# Swaps in a nanobody against ribonuclease P protein component 2

The target was ribonuclease P protein component 2 from a Nanoarchaeota archaeon.

Target sequence: MKPVIPSLREKKRYLVFEIKSNTSFKQQSAEKAVTEEILKFIGTLGYSKAGVIFLKDNYKNNKGILRVGNKHVDEIKMALGLIKQIEKKNVQVNTIYVSGILNKAKKYLKED

Starting nanobody, numbered sequentially along the chain: EVQLVESGGGLVQAGGSLRLSCVASGITLENSFNAWYRQPPGNERDWVATIKDKRTASADSVKGRFTVSRDNAKNTLYLQMNSLEPEDTATYYCWDKPRGIWGQGTLVTVSS

In silico complex, binder last:
Amino acid sequence: MKPVIPSLREKKRYLVFEIKSNTSFKQQSAEKAVTEEILKFIGTLGYSKAGVIFLKDNYKNNKGILRVGNKHVDEIKMALGLIKQIEKKNVQVNTIYVSGILNKAKKYLKED
Amino acid sequence: EVQLVESGGGLVQAGGSLRLSCVASGITLENSFNAWYRQPPGNERDWVATIKDKRTASADSVKGRFTVSRDNAKNTLYLQMNSLEPEDTATYYCWDKPRGIWGQGTLVTVSS
């Protein structure tokens, strides 16, 4: 039985997050931390409904992009904000931009 | 009967502080997932801050100025708002995620 993926019928948003830390994290570590917290926060069913996709090729400078359903943006912001450690190092994870247009979101990956 | 009742709103000068309360009845807030939202005049409702267990997160626009907390003995959710700006003018709502319930709101007006 194939799961129903509500995000296929829902407008998408690109959420840019920033990991504030003295440490630079590799894409895979950032993806793991983000994915685990979102799953823990909204559960397996919620994760499927939100249509979360980590854009692996769009990660640099401790910043990344998630594609999510527009109705779930606030829940994802909440989950990201609850991340307090990555690789046992203290972090702050902030949502710095949200757009329906990927190319606009990509501009926020540049170093400050 | 299950209710969330906000209080503590009012008129305050820019730079001032207010503490909002949300008293719950008919449910227990301990270990619950709670949040504050706000709705500026003529605008959509925006997420402000959340608490789950002992972890908190806040929107980028209020980070460092607003602090969410919960007193389990009083079954009350708080929002401490410091360094208020006119842009913080809104009706503030508390929310209990597991039950999907909202309070009636309390108006905060920040004057120049």

All structures and binding changes described here were predicted by computer, and none was measured.

## Step 1: E30S

The first template, or best design so far, was the starting nanobody, whose E30 lay in CDR1 without steady target contact. With E30S applied, predicted binding stayed about flat, and the swap was not kept. Serine made no lasting contact either, so the charge here seemed to matter little.

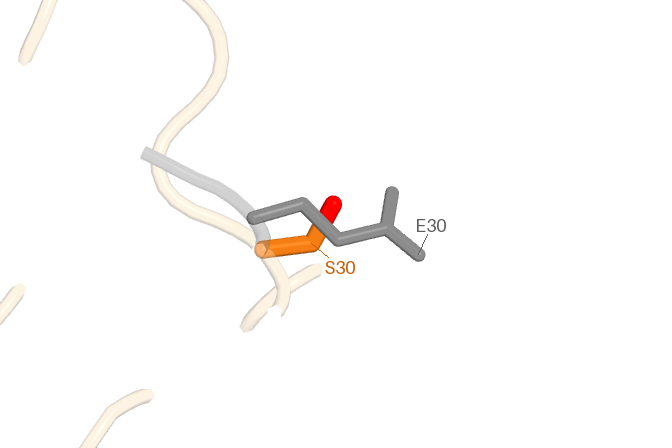
E30S, with no target residue near enough to draw; close-ups show the old side chain in gray, the new in orange and target residues in blue. These views use one predicted model apiece and draw its polar contacts as dashes; the description keeps to bonds found in a majority of the models.

## Step 2: T50Y

The binder's T50, in CDR2, rested against M78 on a target helix. The predicted affinity of T50Y came out far behind the template's. The variant could not be placed confidently on the target, perhaps because a tyrosine ring overfilled a space suited to threonine.

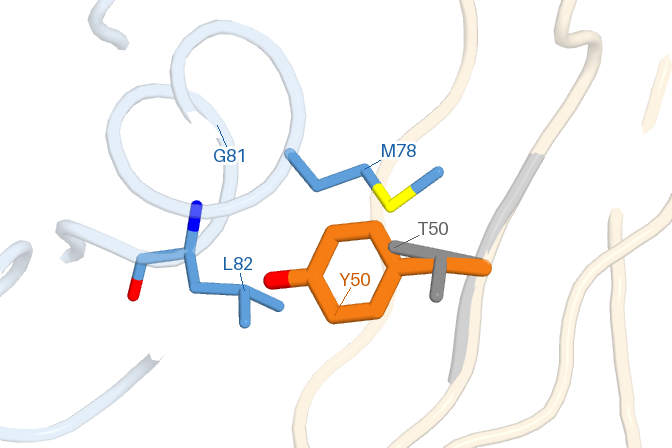
T50Y overlaid on the template's pose, with target M78, G81 and L82.

## Step 3: R55K

R55, in the binder's CDR2, formed a salt bridge with target E37, lay against L82 and hydrogen-bonded to its backbone, and sat near the like-charged K40. The computed call for R55K was a large loss. No reliable pose emerged. Lysine kept the charge but lacked arginine's broad guanidinium group, which may have been needed to reach E37 and the L82 backbone together.

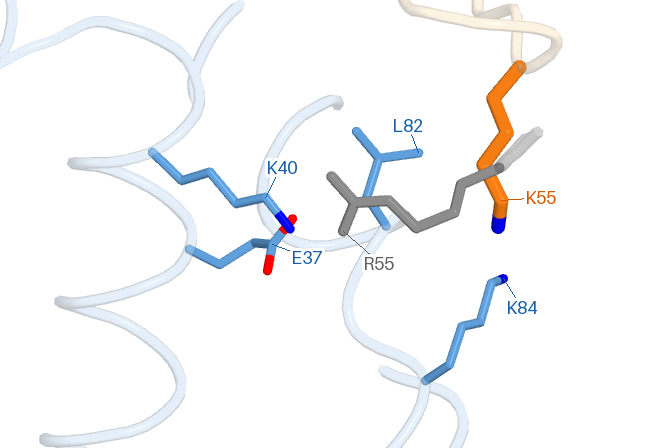
R55K beside target E37, K40, L82 and K84.

## Step 4: R55G

This swap removed the same arginine side chain, which linked target E37 and L82. Much weaker binding was computed for R55G. Its placement was uncertain, plausibly because glycine offered nothing to replace the salt bridge, hydrogen bond or packing.

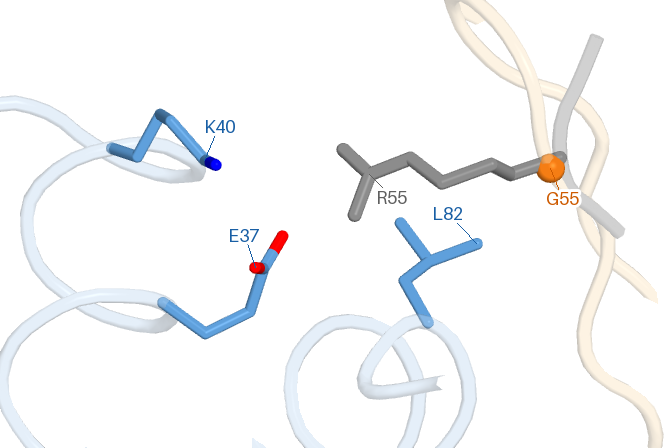
R55G overlaid on the template's pose, with target E37, K40 and L82.

## Step 5: T56I

The binder's T56, in CDR2, made a backbone hydrogen bond to K84 in a target loop. When T56I was applied, predicted binding went down sharply. No dependable complex was found. Isoleucine could in principle have made the same backbone bond, so the contacts did not explain the loss.

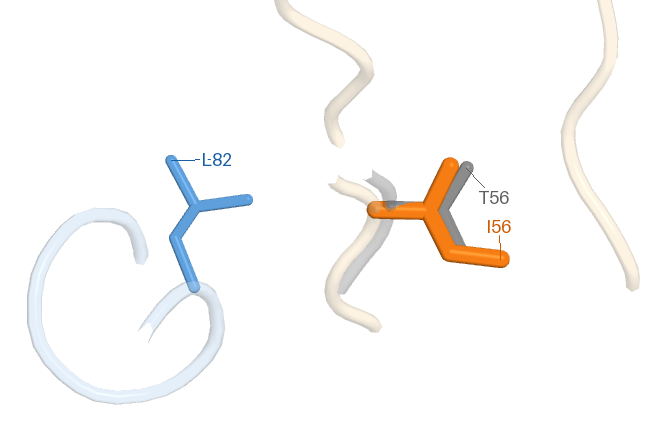
T56I overlaid on the template's pose, with target L82.

## Step 6: F33M

F33, in the binder's CDR1, leaned on target F41 and M78. The modelled affinity of F33M came out plainly behind the template's. The pose became uncertain. Methionine's long, flexible chain may have fitted poorly, though this did not establish that a ring was required.

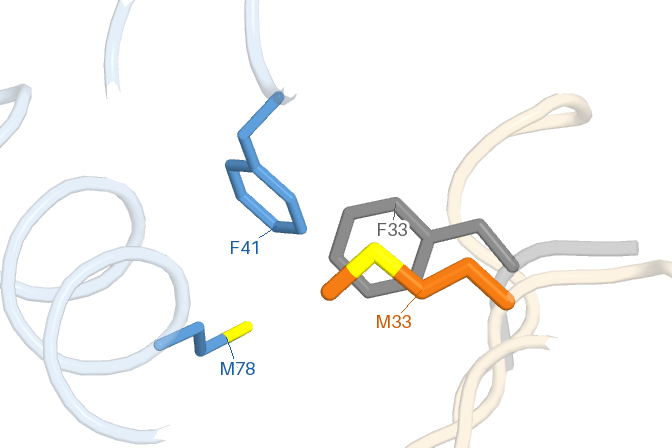
F33M beside target F41 and M78.

## Step 7: K97S

The binder's K97, in CDR3, formed a salt bridge with E75 on a target helix. The predicted call for K97S was a large loss. The variant found no convincing placement. Short, neutral serine could not have replaced the charge pair, suggesting that it helped anchor CDR3.

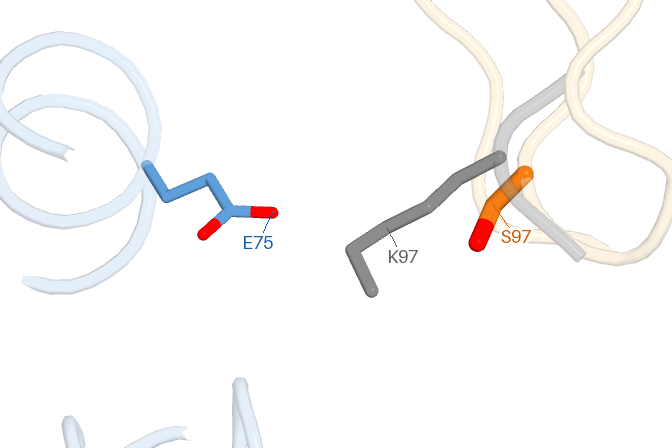
K97S overlaid on the template's pose, with target E75.

## Step 8: G100E

G100, in the binder's CDR3, had no steady contact with the target. Tighter binding was computed for G100E, which became the template.

The new glutamate lay near target E75, a like-charge pairing unlikely to help. Elsewhere, the binder's W95 gained contact with F41 and its K97 with I42, while its F33 left M78 and met K40. The benefit may have been indirect, with the loss of a flexible glycine changing how the loop sat.

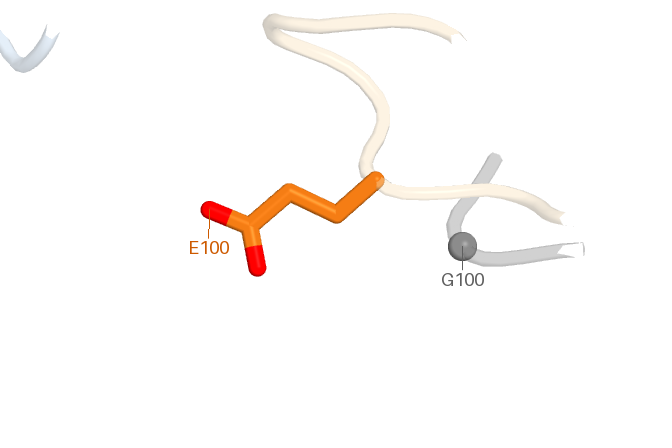
G100E, with no target residue near enough to draw.

## Step 9: F33A

In the G100E template, the binder's F33 touched target K40, F41 and L82. With F33A applied, predicted binding went up, and the swap was carried forward.

Alanine touched only F41. The binder's K52 now lay against F41 and L82, and its Y37 against D74, while the W95–F41 and K97–I42 contacts disappeared. A small side chain may have let its neighbors settle closer, room that methionine would not have freed, although F33M had been tried on a different template.

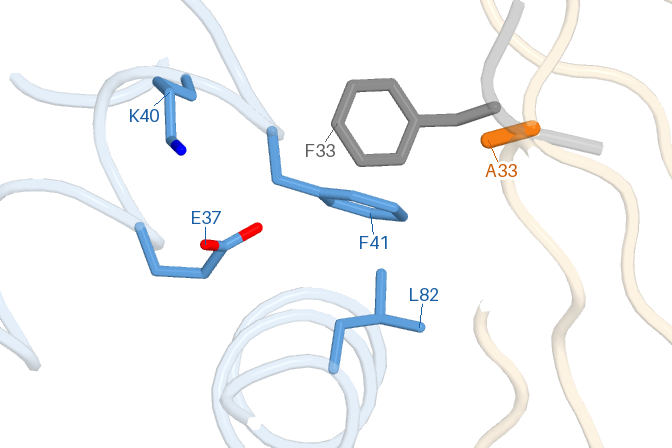
F33A beside target E37, K40, F41 and L82.

## Step 10: R99A

The binder's R99, in CDR3, did not engage the target steadily. The predicted affinity of R99A came out about even with the template's, so G100E/F33A remained in place. Alanine made no steady contact either. The binder's A35 picked up target M78 and its E100 was no longer close to E75, but these shifts apparently counted for little.

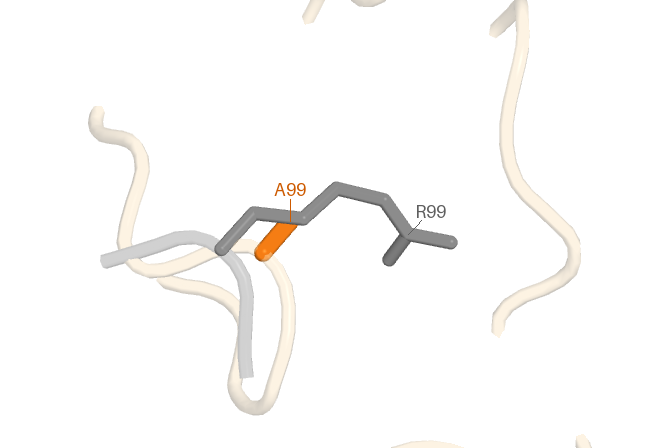
R99A, with no target residue near enough to draw.

## Step 11: K54D

K54, in the binder's CDR2, made no lasting target contact. The computed call for K54D was essentially no change, and it was not adopted. Aspartate also stayed clear of the target, which probably explained why a charge reversal was tolerated right beside R55.

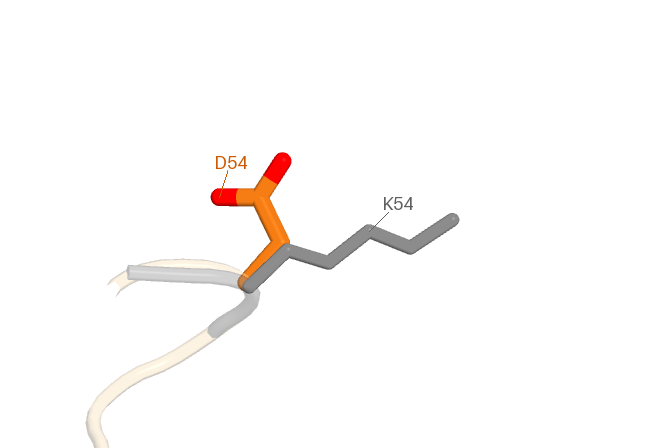
K54D, with no target residue near enough to draw.

## Step 12: T50Q

By now the binder's T50 touched both F41 and M78 of the target. Far weaker binding was computed for T50Q. The complex could not be modelled with confidence. Glutamine, like tyrosine, was larger than threonine and ended in a polar group, so both may have been too much for a snug hydrophobic site.

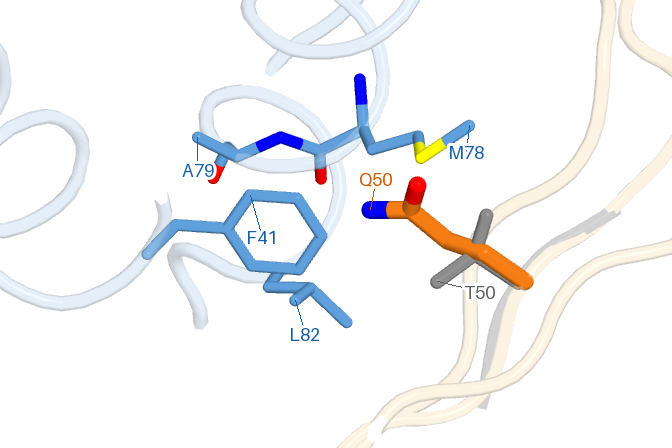
T50Q overlaid on the template's pose, with target F41, M78, A79 and L82.

## Step 13: A57G

The binder's A57, in CDR2, sat against G81 on a target helix. When A57G was applied, predicted binding fell steeply. No trustworthy pose resulted. A helical glycine leaves a shallow hollow that a methyl group can fill, and the swap may have emptied it while also loosening the binder's backbone.

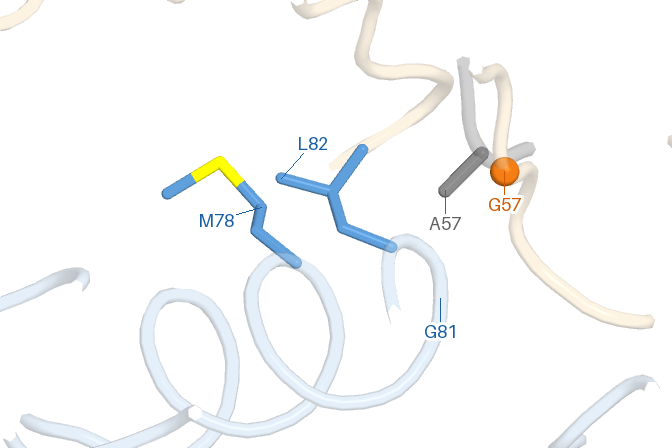
A57G beside target M78, G81 and L82.

## Step 14: K52W

K52, in the binder's CDR2, lay along target F41 and L82. The modelled affinity of K52W came out far behind the template's. Its position on the target was unresolved. Lysine can pack through its slender carbon chain while leaving its charge in water, whereas rigid tryptophan may have been too broad, however hydrophobic the neighbors.

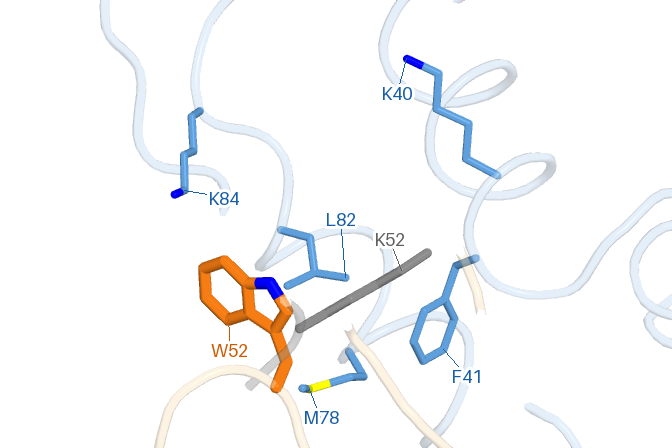
K52W beside target K40, F41, M78, L82 and K84.

## Step 15: A57M

This swap enlarged the binder's A57, which faced target G81. The predicted call for A57M was a large loss. No pose could be assigned confidently, and methionine probably crowded the helix. Together with A57G, this suggested a space sized for about a methyl group.

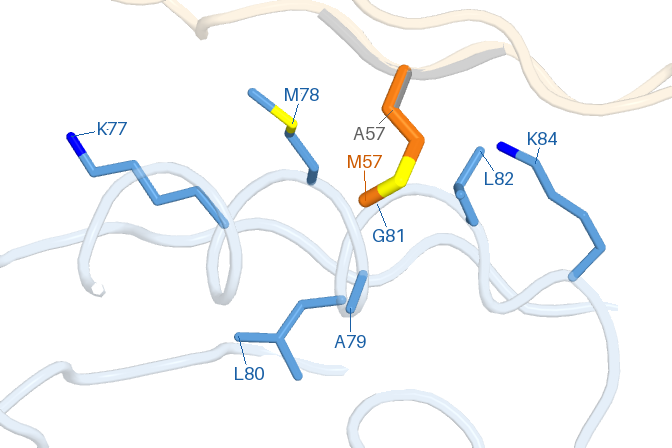
A57M overlaid on the template's pose, with target K77 through L82 and K84.

## Step 16: R55D

In this template, the binder's R55 still paired with target E37 and bonded to the L82 backbone, while resting on L82 and K84. Much weaker binding was computed for R55D. The variant lacked a reliable placement. Aspartate was short, could not donate the hydrogen bond and would likely have been repelled by E37.

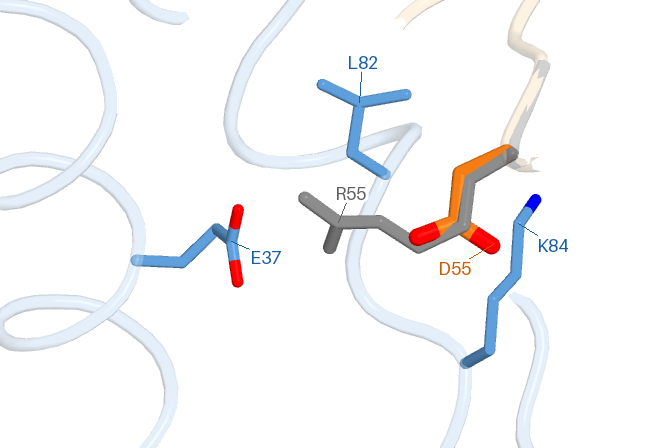
R55D overlaid on the template's pose, with target E37, L82 and K84.

## Step 17: P98K

The binder's P98, in CDR3, had no steady partner on the target. With P98K applied, predicted binding went up, making G100E/F33A/P98K the template.

Lysine had no steady partner either. However, the binder's framework Y37 gained a hydrogen bond to target D74, and its E100 was no longer near E75. Removing proline's backbone constraint may have let CDR3 relax, though the added charge could also have contributed.

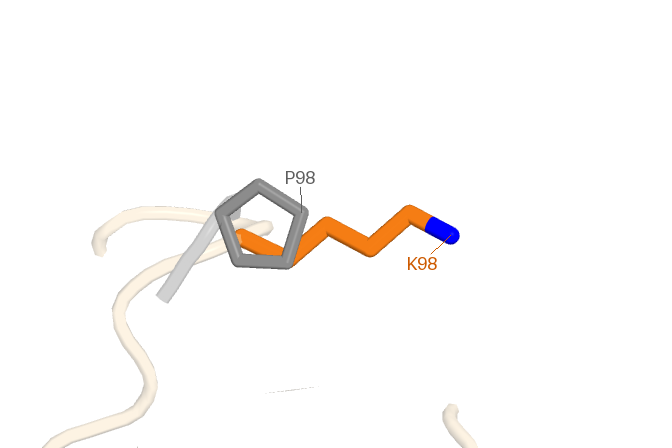
P98K, with no target residue near enough to draw.

## Step 18: R55L

The binder's R55 retained its polar links to target E37 and L82 and its packing against L82 and K84. The predicted affinity of R55L came out far behind the template's. No firm pose was obtained. Leucine could offer packing but neither polar link, suggesting that hydrophobic contact alone was insufficient.

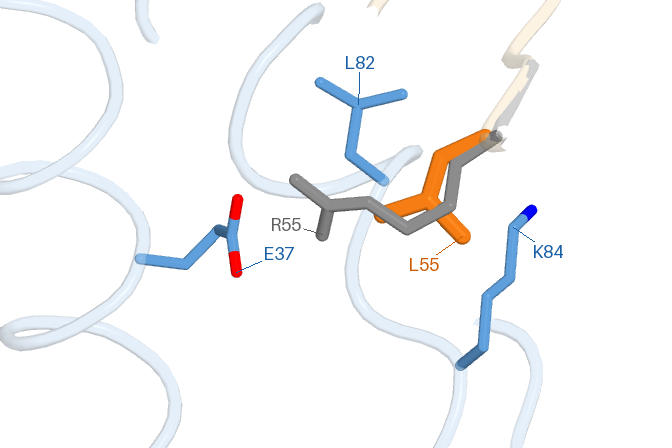
R55L overlaid on the template's pose, with target E37, L82 and K84.

## Step 19: R55I

Here a β-branched side chain replaced the binder's R55, the partner of target E37, L82 and K84. The computed call for R55I was a large loss. The placement was again uncertain. Like every replacement tried here, isoleucine probably could not match arginine's combination of reach, charge and hydrogen bonding.

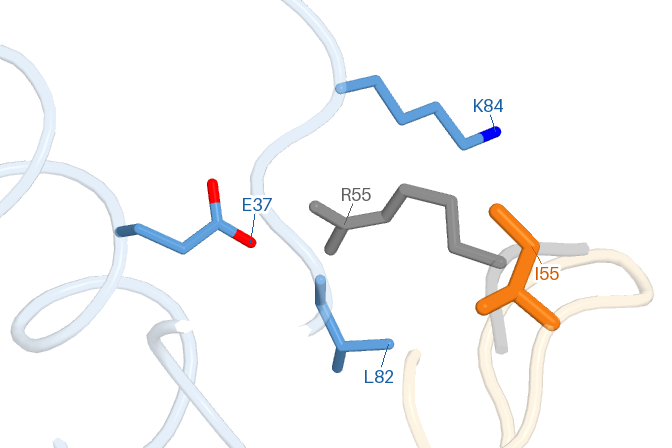
R55I beside target E37, L82 and K84.

## The best design and what the target wanted

The best design carried F33A/P98K/G100E. It was predicted to bind far better than the starting nanobody, with a confidently modelled interface.

Final sequence: EVQLVESGGGLVQAGGSLRLSCVASGITLENSANAWYRQPPGNERDWVATIKDKRTASADSVKGRFTVSRDNAKNTLYLQMNSLEPEDTATYYCWDKKREIWGQGTLVTVSS

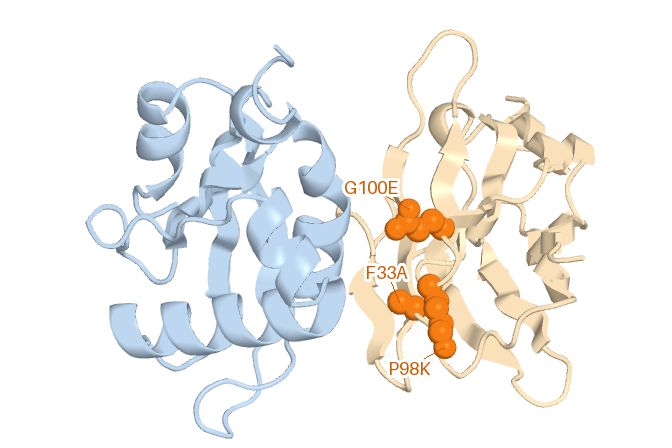
The final complex, with the target in pale blue, the binder in pale orange and side chains that differ from the start as orange spheres.

The predictions favored a close fit over the target's helical patch of F41, M78, G81 and L82. On the binder, that meant compact T50 against F41 and M78, slender K52 along F41 and L82, and A57 against G81 and L82. Small A33 beside F41 was preferred to phenylalanine. The binder's Y37, W47 and W95 all covered M78, though none was varied.

Polar anchors surrounded this patch. The predictions favored arginine at binder position 55 for E37 and the L82 backbone, lysine at 97 for E75, and threonine at 56, with its backbone bond to K84. The binder's Y37 and K63 added hydrogen bonds to target D74 and N94, respectively.

Swaps to avoid, on these predictions, were larger side chains at binder positions 50, 52 and 57, glycine at 57, methionine at 33, isoleucine at 56, and removal of R55 or K97. Positions 30, 54 and 99 tolerated the swaps tried. The predicted gains came from trimming position 33 and changing CDR3 positions 98 and 100, which seemed to help other residues fit without gripping the target themselves.